# Reshaping a minibinder's interface with a DUF664 protein

The starting design was a 68-residue minibinder that laid its strands and its helix against a DUF664 domain-containing protein from Flavobacteriaceae.

Target sequence: MKTLAKLLVILVMTVSVKAQNTIGPMDDYSTQVGTLVSMLNDMKNRVERTVKDLSVEELDYLMDDKANRIGSLIMHLAATEAFYQVYTFEGREFNKEEEEQWGTALSLGDKAREKYQGHDVQYYLDAYNEVRNKTMQLMKEKDDAWLAKLNASGNMNNHWGWYHVMEHQSSHLGQILLLKKRLPNK

Starting binder: MELVRVFRFRINEDETQTTYIYRTYNEDGEIEYLAVFVTYDEETGEFDYYERRFDEESYRTYMYLIFN

Computed backbone of the complex, before any changes:
Amino acid sequence: MKTLAKLLVILVMTVSVKAQNTIGPMDDYSTQVGTLVSMLNDMKNRVERTVKDLSVEELDYLMDDKANRIGSLIMHLAATEAFYQVYTFEGREFNKEEEEQWGTALSLGDKAREKYQGHDVQYYLDAYNEVRNKTMQLMKEKDDAWLAKLNASGNMNNHWGWYHVMEHQSSHLGQILLLKKRLPNK
Amino acid sequence: MELVRVFRFRINEDETQTTYIYRTYNEDGEIEYLAVFVTYDEETGEFDYYERRFDEESYRTYMYLIFN
């Protein structure tokens, strides 16, 4: 009894101790698609950790009249990923309905500063996660040959487009971290 | 009003999407962009479009994200 209980405690402690930064293939995905999805998962976790405890007032903060609110930036990440879902999987820009849903968040500016106020963090994370969940499902239907495929204009392949989604989120995460350091009562 | 960019996409055998972007000016003399998004279905003959106006800031954000 006591020896078995000691083994159980040790096992629980060893399981809970390490965080690992790994990128690699994922089950249910082809090799390069899975590696890309793994990178998107890492990026999602970083975004969520950075913003999850922000209040409505912190999400709404404007450093100056040309700054983006943190809330606007989170919605912008969702909108740009949604745009690349259409652009890479369907080979087109937004239609009218999609533009009505995402266009303000996609382009930011004064309209986004006006529109995205007075919401808690879950409002933004729900949109972000809904878009990511669709990405995850769409990526299961594709393979590494699809990633290599050039778009109709020949200026990018699908792999570059989704690399851009990932690196774009990293760029805005840096902006969010800067804005957090400027929050009043930091 | 000056046409500055045209993008055309073949969506499938029967459908195209064309975006026309014009540079113009608002009432205050500031630069503004008008995008006209046109979808055409060659099989049905159906045609739909919509317009969006951008100030210079929003246009730069849009162009960076899409065309880098």
């Amino acid at each position: 009894m006591k020896t078995l209980a000691k083994l159980l405690v040790i096992l629980v402690m060893t399981v809970s101790v390490k965080a690992q930064n790994t990128i690699g293939p994922m089950d249910d995905y082809s090799t390069q698609v899975g590696t890309l999805v793994s990178m998107l998962n890492d990026m999602k976790n970083r975004v969520e950790r950075t913003v999850k405890d922000l209040s409505v007032e912190e999400l709404d903060y404007l450093m100056d009249d040309k700054a983006n609110r943190i809330g606007s930036l989170i919605m912008h990440l969702a909108a740009t990923e949604a745009f690349y879902q259409v652009y890479t999987f369907e080979g087109r820009e937004f239609n009218k309905e999609e533009e009505e849903q995402w266009g303000t968040a996609l382009s930011l500016g004064d309209k986004a500063r006006e529109k995205y106020q007075g919401h808690d963090v879950q409002y933004y994370l729900d949109a972000y996660n809904e878009v990511r969940n669709k990405t995850m499902q769409l990526m299961k239907e594709k393979d590494d040959a699809w990633l290599a495929k050039l778009n109709a204009s020949g200026n990018m392949n699908n792999h570059w487009g989704w690399y851009h989604v990932m690196e774009h989120q990293s760029s805005h995460l840096g902006q969010i971290l800067l804005l957090k350091k400027r929050l009043p009562n930091k | 009003m000056e046409l500055v960019r045209v993008f055309r996409f073949r969506i499938n055998e029967d459908e195209t999407q064309t975006t026309y972007i014009y540079r113009t000016y608002n009432e205050d003399g500031e630069i503004e962009y008008l995008a006209v998004f046109v979808t055409y279905d060659e099989e049905t003959g159906e045609f739909d479009y919509y317009e969006r106006r951008f100030d210079e800031e929003s246009y730069r954000t849009y162009m960076y994200l899409i065309f880098n």

The binder's strands met the target's loop around Glu93 and the helical surface from Lys96 to Ser107. Its helix ran from target Ser107 toward an aromatic patch around target Phe83 and Tyr84. All structures and binding outcomes here were computed, not measured.

Each design introduced mutations into the best binder so far, called the template, and was compared with it.

## The strands and the target's glutamates

The first design carried p.Gln17Glu/p.Tyr64Val. Gln17 had hydrogen-bonded to the backbone of target Glu93, and Tyr64 had rested on target His164. Introducing the pair brought a predicted decline in binding. No reliable binding mode emerged. Charge repulsion from Glu93 or the loss of an aromatic contact could have been responsible.

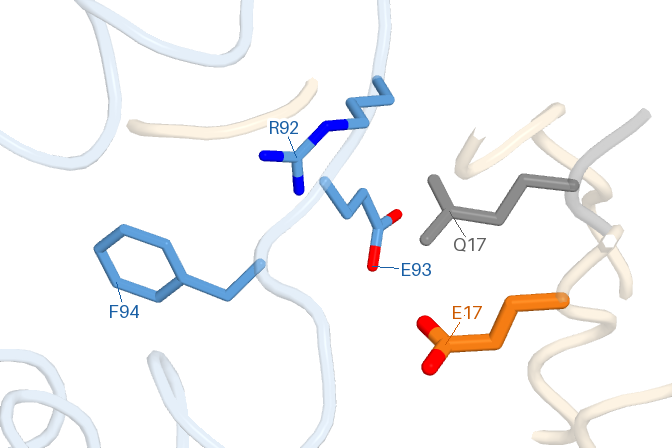
Binder p.Gln17Glu beside target Arg92, Glu93 and Phe94, with the old side chain gray, the new one orange and target residues blue. Only one of the repeated predictions is pictured each time, with dashes for its possible hydrogen bonds; only those that persist from model to model count as bonds in the text.

The mutation p.Arg52Tyr replaced an arginine that formed a salt bridge with target Glu99 and hydrogen bonds to target Ser107 and the Gly103 backbone. Predicted binding by this variant trailed that of the template. Its placement was uncertain, plausibly because a neutral tyrosine cannot replace a charge pair.

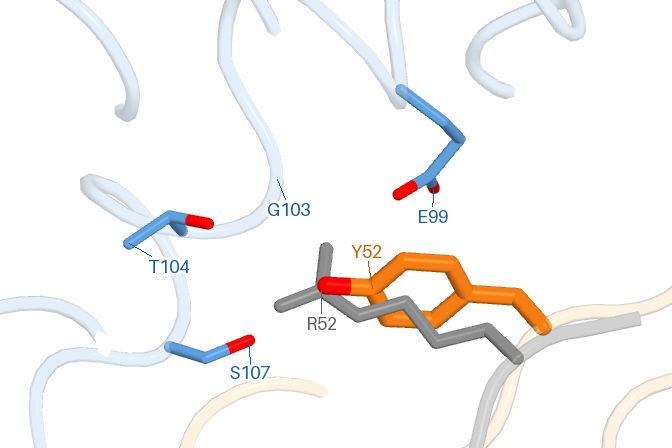
Binder p.Arg52Tyr with target Glu99, Gly103, Thr104 and Ser107.

In p.Tyr50Phe, a ring lying against target Lys96 and Glu99 lost its hydroxyl. Owing to this mutation, the modelled complex strengthened, and Phe50 entered the template. The ring kept those neighbours and added target Asn95, while binder Thr19 gained a hydrogen bond to target Glu93. A less polar ring probably settled better against the carbon portions of these side chains.

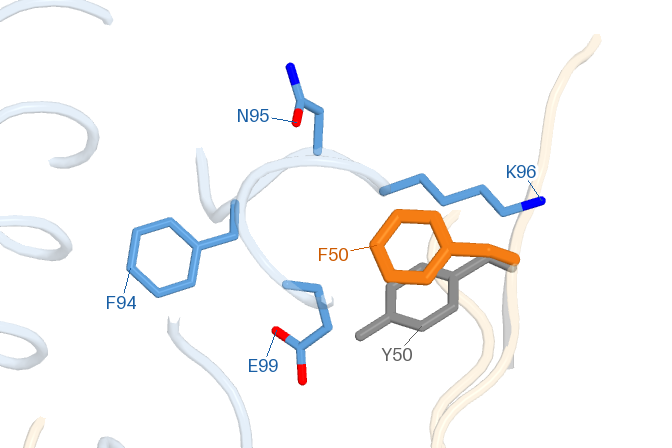
Binder p.Tyr50Phe with target Phe94, Asn95, Lys96 and Glu99.

Next came p.Phe9Leu/p.Thr19Ile. Phe9 had touched target Tyr87 and Glu93, and Thr19 had hydrogen-bonded to that glutamate. Introducing both gave an improvement in predicted binding, and both were kept. Leu9 lay against target Tyr87 and Arg92, and Ile19 against Glu93. Aliphatic side chains may have followed the loop's shape better, although neither was tested alone.

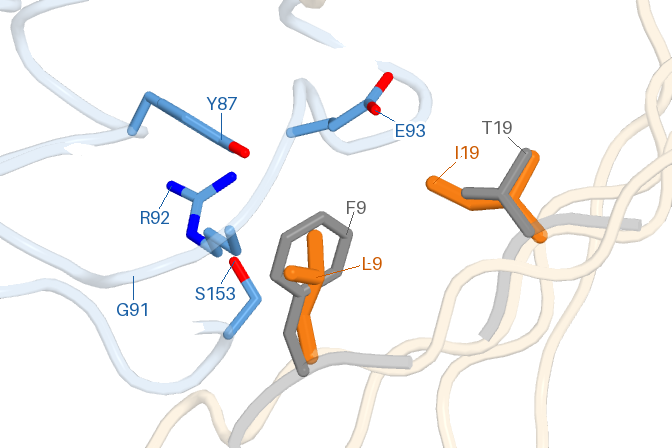
Binder p.Phe9Leu/p.Thr19Ile with target Tyr87, Arg92 and Glu93.

On this template, p.Arg52Tyr again replaced the arginine holding target Glu99, Gly103 and Ser107. Computed binding fell far behind that of the template. The variant had no dependable placement, suggesting that the changes nearby could not substitute for the arginine.

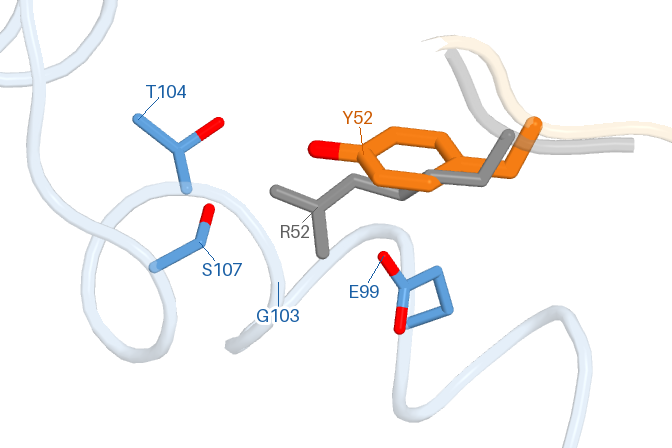
Binder p.Arg52Tyr, overlaid on the template's pose, with target Glu99, Gly103 and Ser107.

## The helix and its neighbouring strands

The design p.Phe37Leu/p.Ile66Phe/p.Phe67Met changed three hydrophobic residues. Ile66 had sat against target Phe83, while Phe37 only grazed target Glu93 and Phe94, and Phe67 brushed target Asn155. With these mutations, the modelled complex weakened greatly and had no well-defined arrangement. A ring at position 66 might have crowded Phe83, but the other changes could also have contributed.

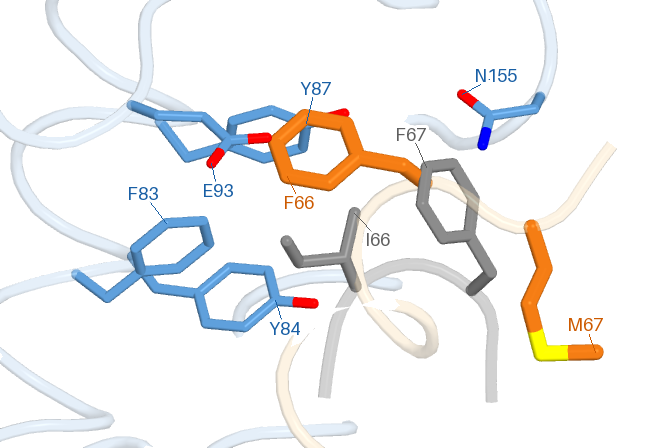
Binder p.Ile66Phe/p.Phe67Met, overlaid on the template's pose, with target Phe83, Tyr84, Tyr87 and Asn155.

In p.Arg10Gln/p.Phe37Thr/p.Thr61Asn, the main contact belonged to Thr61, which leaned on target Ser107. Arg10 had skimmed target Gly91, and Phe37 target Glu93 and Phe94. Introducing the set improved predicted binding, and it became the template. Asn61 stayed against Ser107 and added a hydrogen bond to its backbone. Gln10 remained peripheral, and Thr37 made no lasting contact. The amide's reach to the backbone offered a likely explanation, though its effect was not isolated.

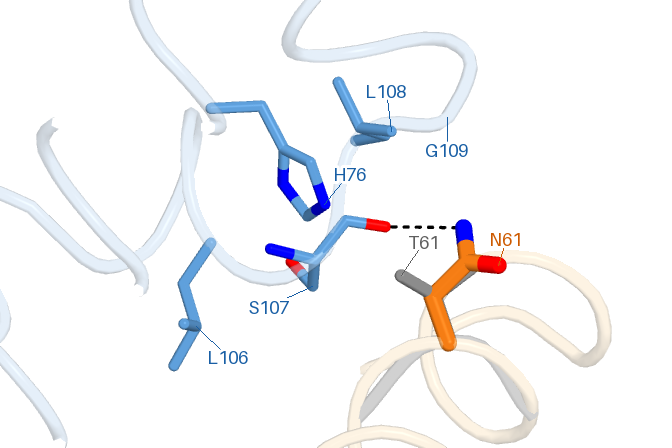
Binder p.Thr61Asn with target His76, Leu106, Ser107 and Leu108.

The updated template then received p.Arg52Tyr, at an arginine still engaging target Glu99, Gly103 and Ser107. Predicted binding trailed that of the template by a wide margin. No trustworthy pose was found, so the helix's new bond to Ser107 apparently did not make the arginine dispensable.

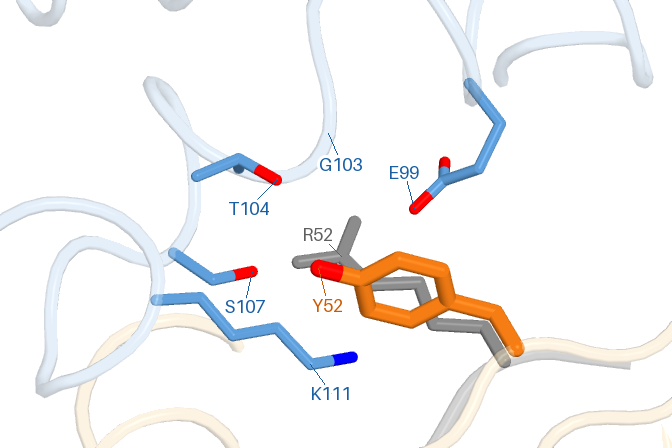
Binder p.Arg52Tyr with target Glu99, Gly103, Ser107 and Lys111.

Another design combined p.Phe7Asn/p.Tyr40Leu/p.Leu65Ser. Neither aromatic residue had touched the target consistently. Leu65 had nestled against target Thr80, Tyr84 and Leu106, with its backbone hydrogen-bonded to target Tyr84 and His164. Owing to this combination, the computed complex strengthened, and all three mutations were carried forward.

Asn7 hydrogen-bonded to target Glu93 and Ser153, and Ser65 to target His76 while keeping the His164 bond. Leu40 stayed off the interface. Binder Tyr62 now reached target Leu106, and the backbone of binder Ile66 bonded to target Tyr84. The smaller polar residues may have satisfied polar partners while letting the helix reseat.

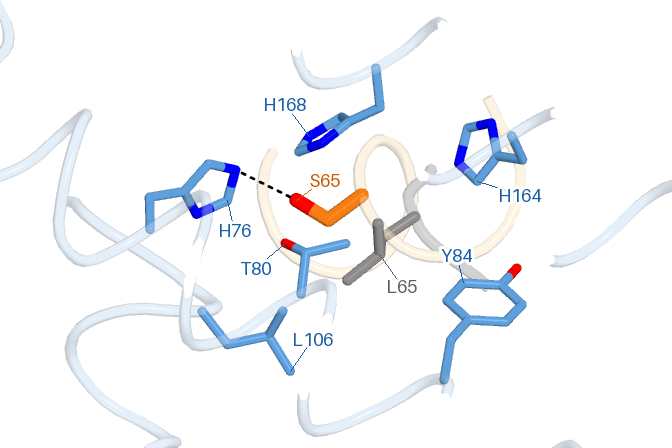
Binder p.Leu65Ser with target His76, Thr80, Tyr84, Leu106 and His164.

The design p.Tyr22Phe/p.Arg52Tyr/p.Ser65Leu altered a tyrosine with no stable target contact, the arginine paired with target Glu99, and the serine bonded to target His76. Introducing these produced a decline in predicted binding. Tyr52 still touched target Glu99 and Gly103 and bonded to Ser107, but lacked the salt bridge and the Gly103 backbone bond. Leu65 traded His76 for contact with target Thr80, Leu106 and His168, and Phe22 remained uninvolved. Binder Asn7, Tyr62 and Ile66 also lost contacts. The missing polar interactions probably mattered, though no single mutation could be blamed.

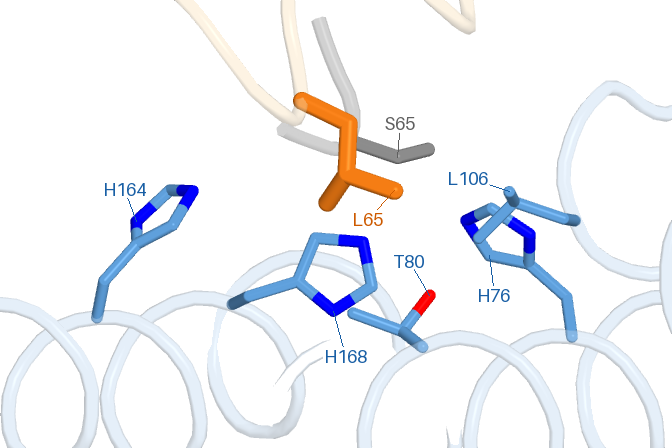
Binder p.Ser65Leu with target His76, Thr80, Leu106, His164 and His168.

## The first two strands

In p.Arg8Trp/p.Ile19Thr, Arg8 had only brushed target Ser153, while Ile19 had rested on target Glu93. Predicted binding resembled that of the template, which was retained. Trp8 remained marginal, and Thr19 hydrogen-bonded to Glu93, so position 19 seemed to accept either kind of contact. Binder Arg52 lost its hold on target Gly103 and Ser107 but kept its salt bridge, hinting that the charge pair was its more important contribution.

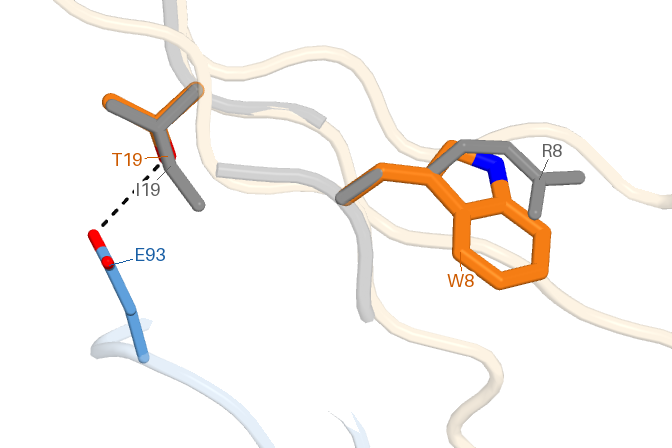
Binder p.Arg8Trp/p.Ile19Thr with target Glu93.

The mutation p.Val6Thr changed a residue with no persistent target partner. The modelled complex stayed about as it was, and the mutation was not kept. Threonine, similar in shape to valine, found no partner either, which probably explained the indifference.

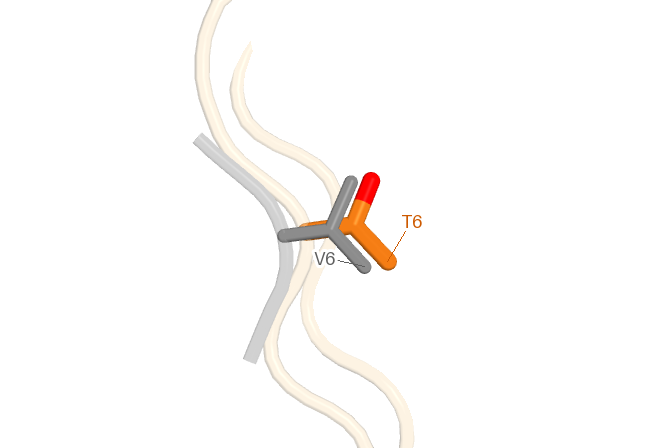
Binder p.Val6Thr, with no target residue near enough to draw.

## The helix, the aromatic patch and the target loop

The design p.Glu57Asp/p.Asn61Phe/p.Phe67Gln spanned the helix. Glu57 had touched target Gly109 and formed a salt bridge with target Arg113, despite the nearby negative charge of target Asp110. Asn61 had bonded to target Ser107, and Phe67 had grazed target Asn155. Introducing the three brought a large decline in predicted binding.

The binder shifted. Asp57 lost contact, Phe61 lay against target His168, Gln67 stayed peripheral, and binder Asn7 lost its hydrogen bonds to the target. A shorter acid and a ring unable to replace the amide's bond may together have displaced the helix.

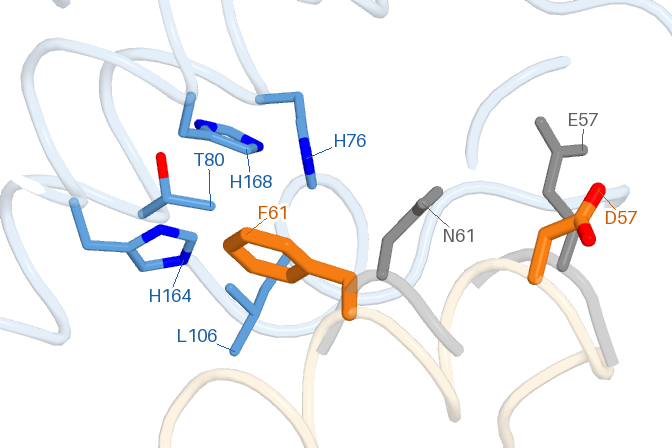
Binder p.Glu57Asp/p.Asn61Phe, with the template overlaid on the new pose, near target His76, Leu106 and His168.

With p.Ser58Gly, a small side chain resting on target Ser107 was removed. Computed binding trailed that of the template. Gly58 scarcely reached Ser107. Binder Tyr62 lost target Leu106 and binder Asn7 lost target Ser153, although the backbone of binder Arg53 gained a bond to target Lys111. Glycine probably left a gap and made the helix less stable.

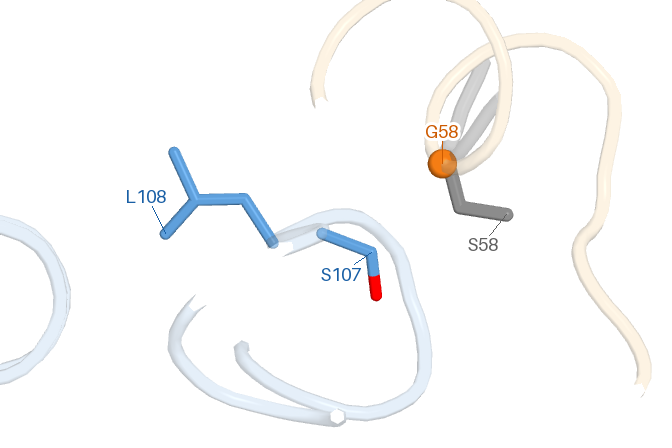
Binder p.Ser58Gly with target Ser107 and Leu108.

In p.Gln17Arg/p.Ile66Leu, Gln17 had hydrogen-bonded to the backbone of target Glu93 and Phe94. Ile66 had touched target Phe83 and Leu106, with its backbone bonded to target Tyr84. Owing to the pair, the predicted complex weakened sharply. Leu66 preserved the isoleucine's contacts, but Arg17 gave up the backbone bonds and put a positive charge near target Arg92, making it the likelier cause. Binder Tyr62 also lost a hydrogen bond to target Glu93.

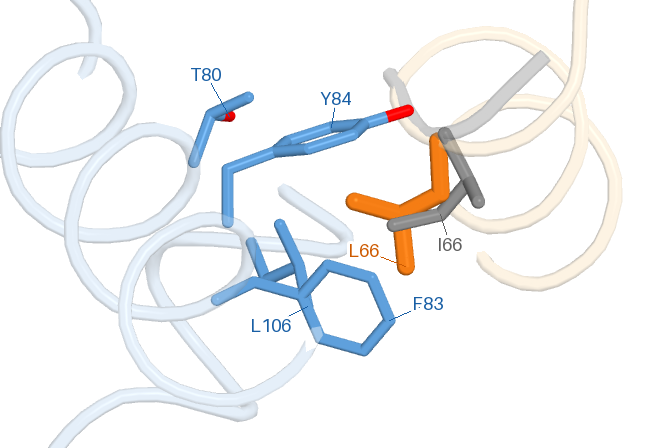
Binder p.Ile66Leu with target Thr80, Phe83, Tyr84 and Leu106.

The mutation p.Phe67Trp enlarged a ring that had only skimmed target Asn155. Introducing it gave an improvement in predicted binding, and Trp67 joined the template. The indole lay against target Phe83, Tyr87 and Met156. Covering this hydrophobic patch apparently outweighed the loss of binder Asn7's bond to target Ser153 and binder Glu57's contact with target Gly109.

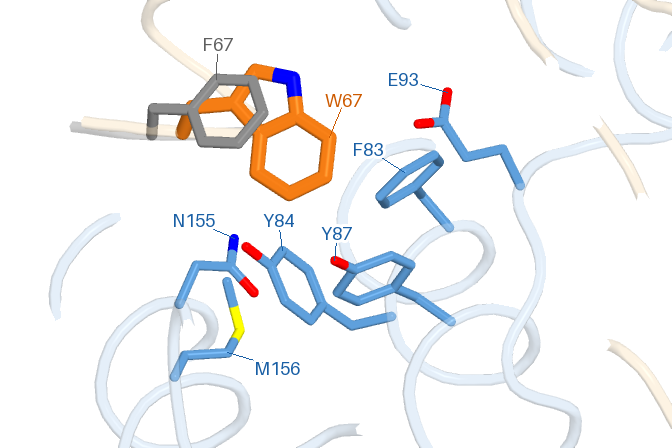
Binder p.Phe67Trp with target Phe83, Tyr87, Asn155 and Met156.

Then p.Ile66Leu was made alone, at the residue adjoining target Phe83, Tyr84 and Leu106. Predicted binding resembled that of the template, so Ile66 stayed. Leucine made the same contacts, suggesting that either aliphatic shape fitted. Although the template now differed, this further implicated Arg17 in the earlier pairing.

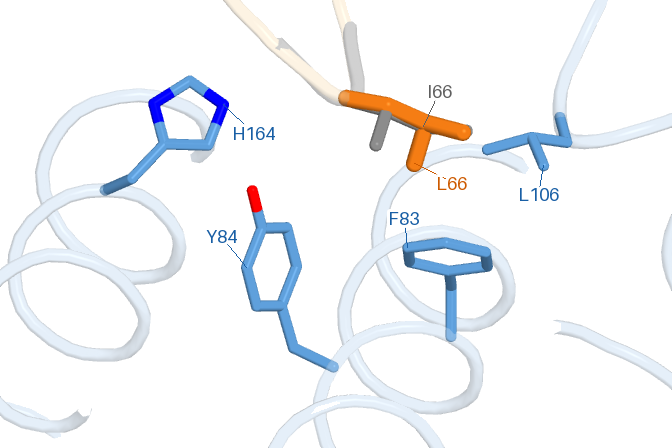
Binder p.Ile66Leu with target Phe83, Tyr84, Leu106 and His164.

In p.Leu9Val/p.Gln17Phe/p.Tyr62Glu, Leu9 had touched target Tyr87 and Arg92, Gln17 had bonded to the target loop's backbone, and Tyr62 had covered target Leu106 and Ser107. With these mutations, the modelled complex weakened greatly, and its geometry could not be settled. Shorter reach, a missing amide and a charge beside Leu106 were all possible causes.

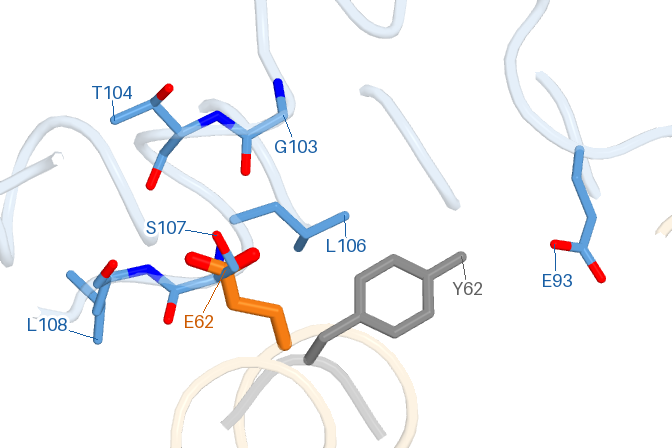
Binder p.Tyr62Glu, overlaid on the template's pose, with target Glu93, Leu106 and Ser107.

## The whole interface

The best design was the template that gained Trp67, and its predicted binding was far better than that of the start. It carried p.Phe7Asn/p.Phe9Leu/p.Arg10Gln/p.Thr19Ile/p.Phe37Thr/p.Tyr40Leu/p.Tyr50Phe/p.Thr61Asn/p.Leu65Ser/p.Phe67Trp.

Final binder: MELVRVNRLQINEDETQTIYIYRTYNEDGEIEYLAVTVTLDEETGEFDYFERRFDEESYRNYMYSIWN

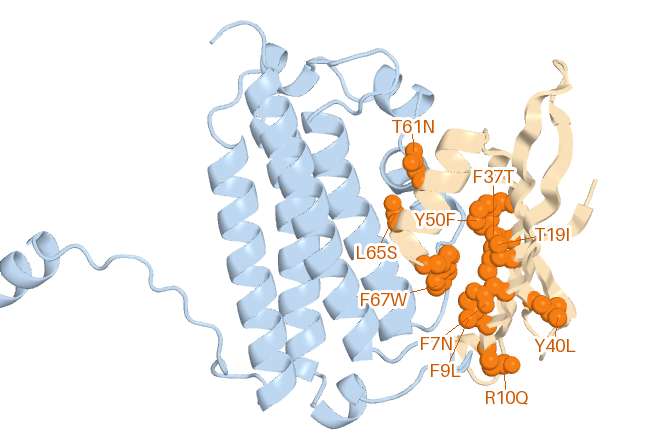
The final complex, with the target pale blue, the binder pale orange and side chains that differ from the start as orange spheres.

On the binder's strands, the predictions favored arginine at 52 to pair with target Glu99, phenylalanine at 50 beside it, and glutamine at 17 to bond to the target loop's backbone. A small amide at 7 and leucine at 9 also appeared to suit that loop, though both arrived with other mutations.

On the binder's helix, they favored small polar residues at 58 and 61 against target Ser107, and serine at 65 for target His76, with the evidence for 61 and 65 coming from combined mutations. The target's hydrophobic surface was covered by tyrosine at 62, isoleucine or leucine at 66, and above all tryptophan at 67.

The predictions argued most directly against tyrosine at 52 and glycine at 58. With less certainty, they also disfavored a charge or ring at 17, phenylalanine at 61 or 66, a shortened acid at 57 and an acid at 62.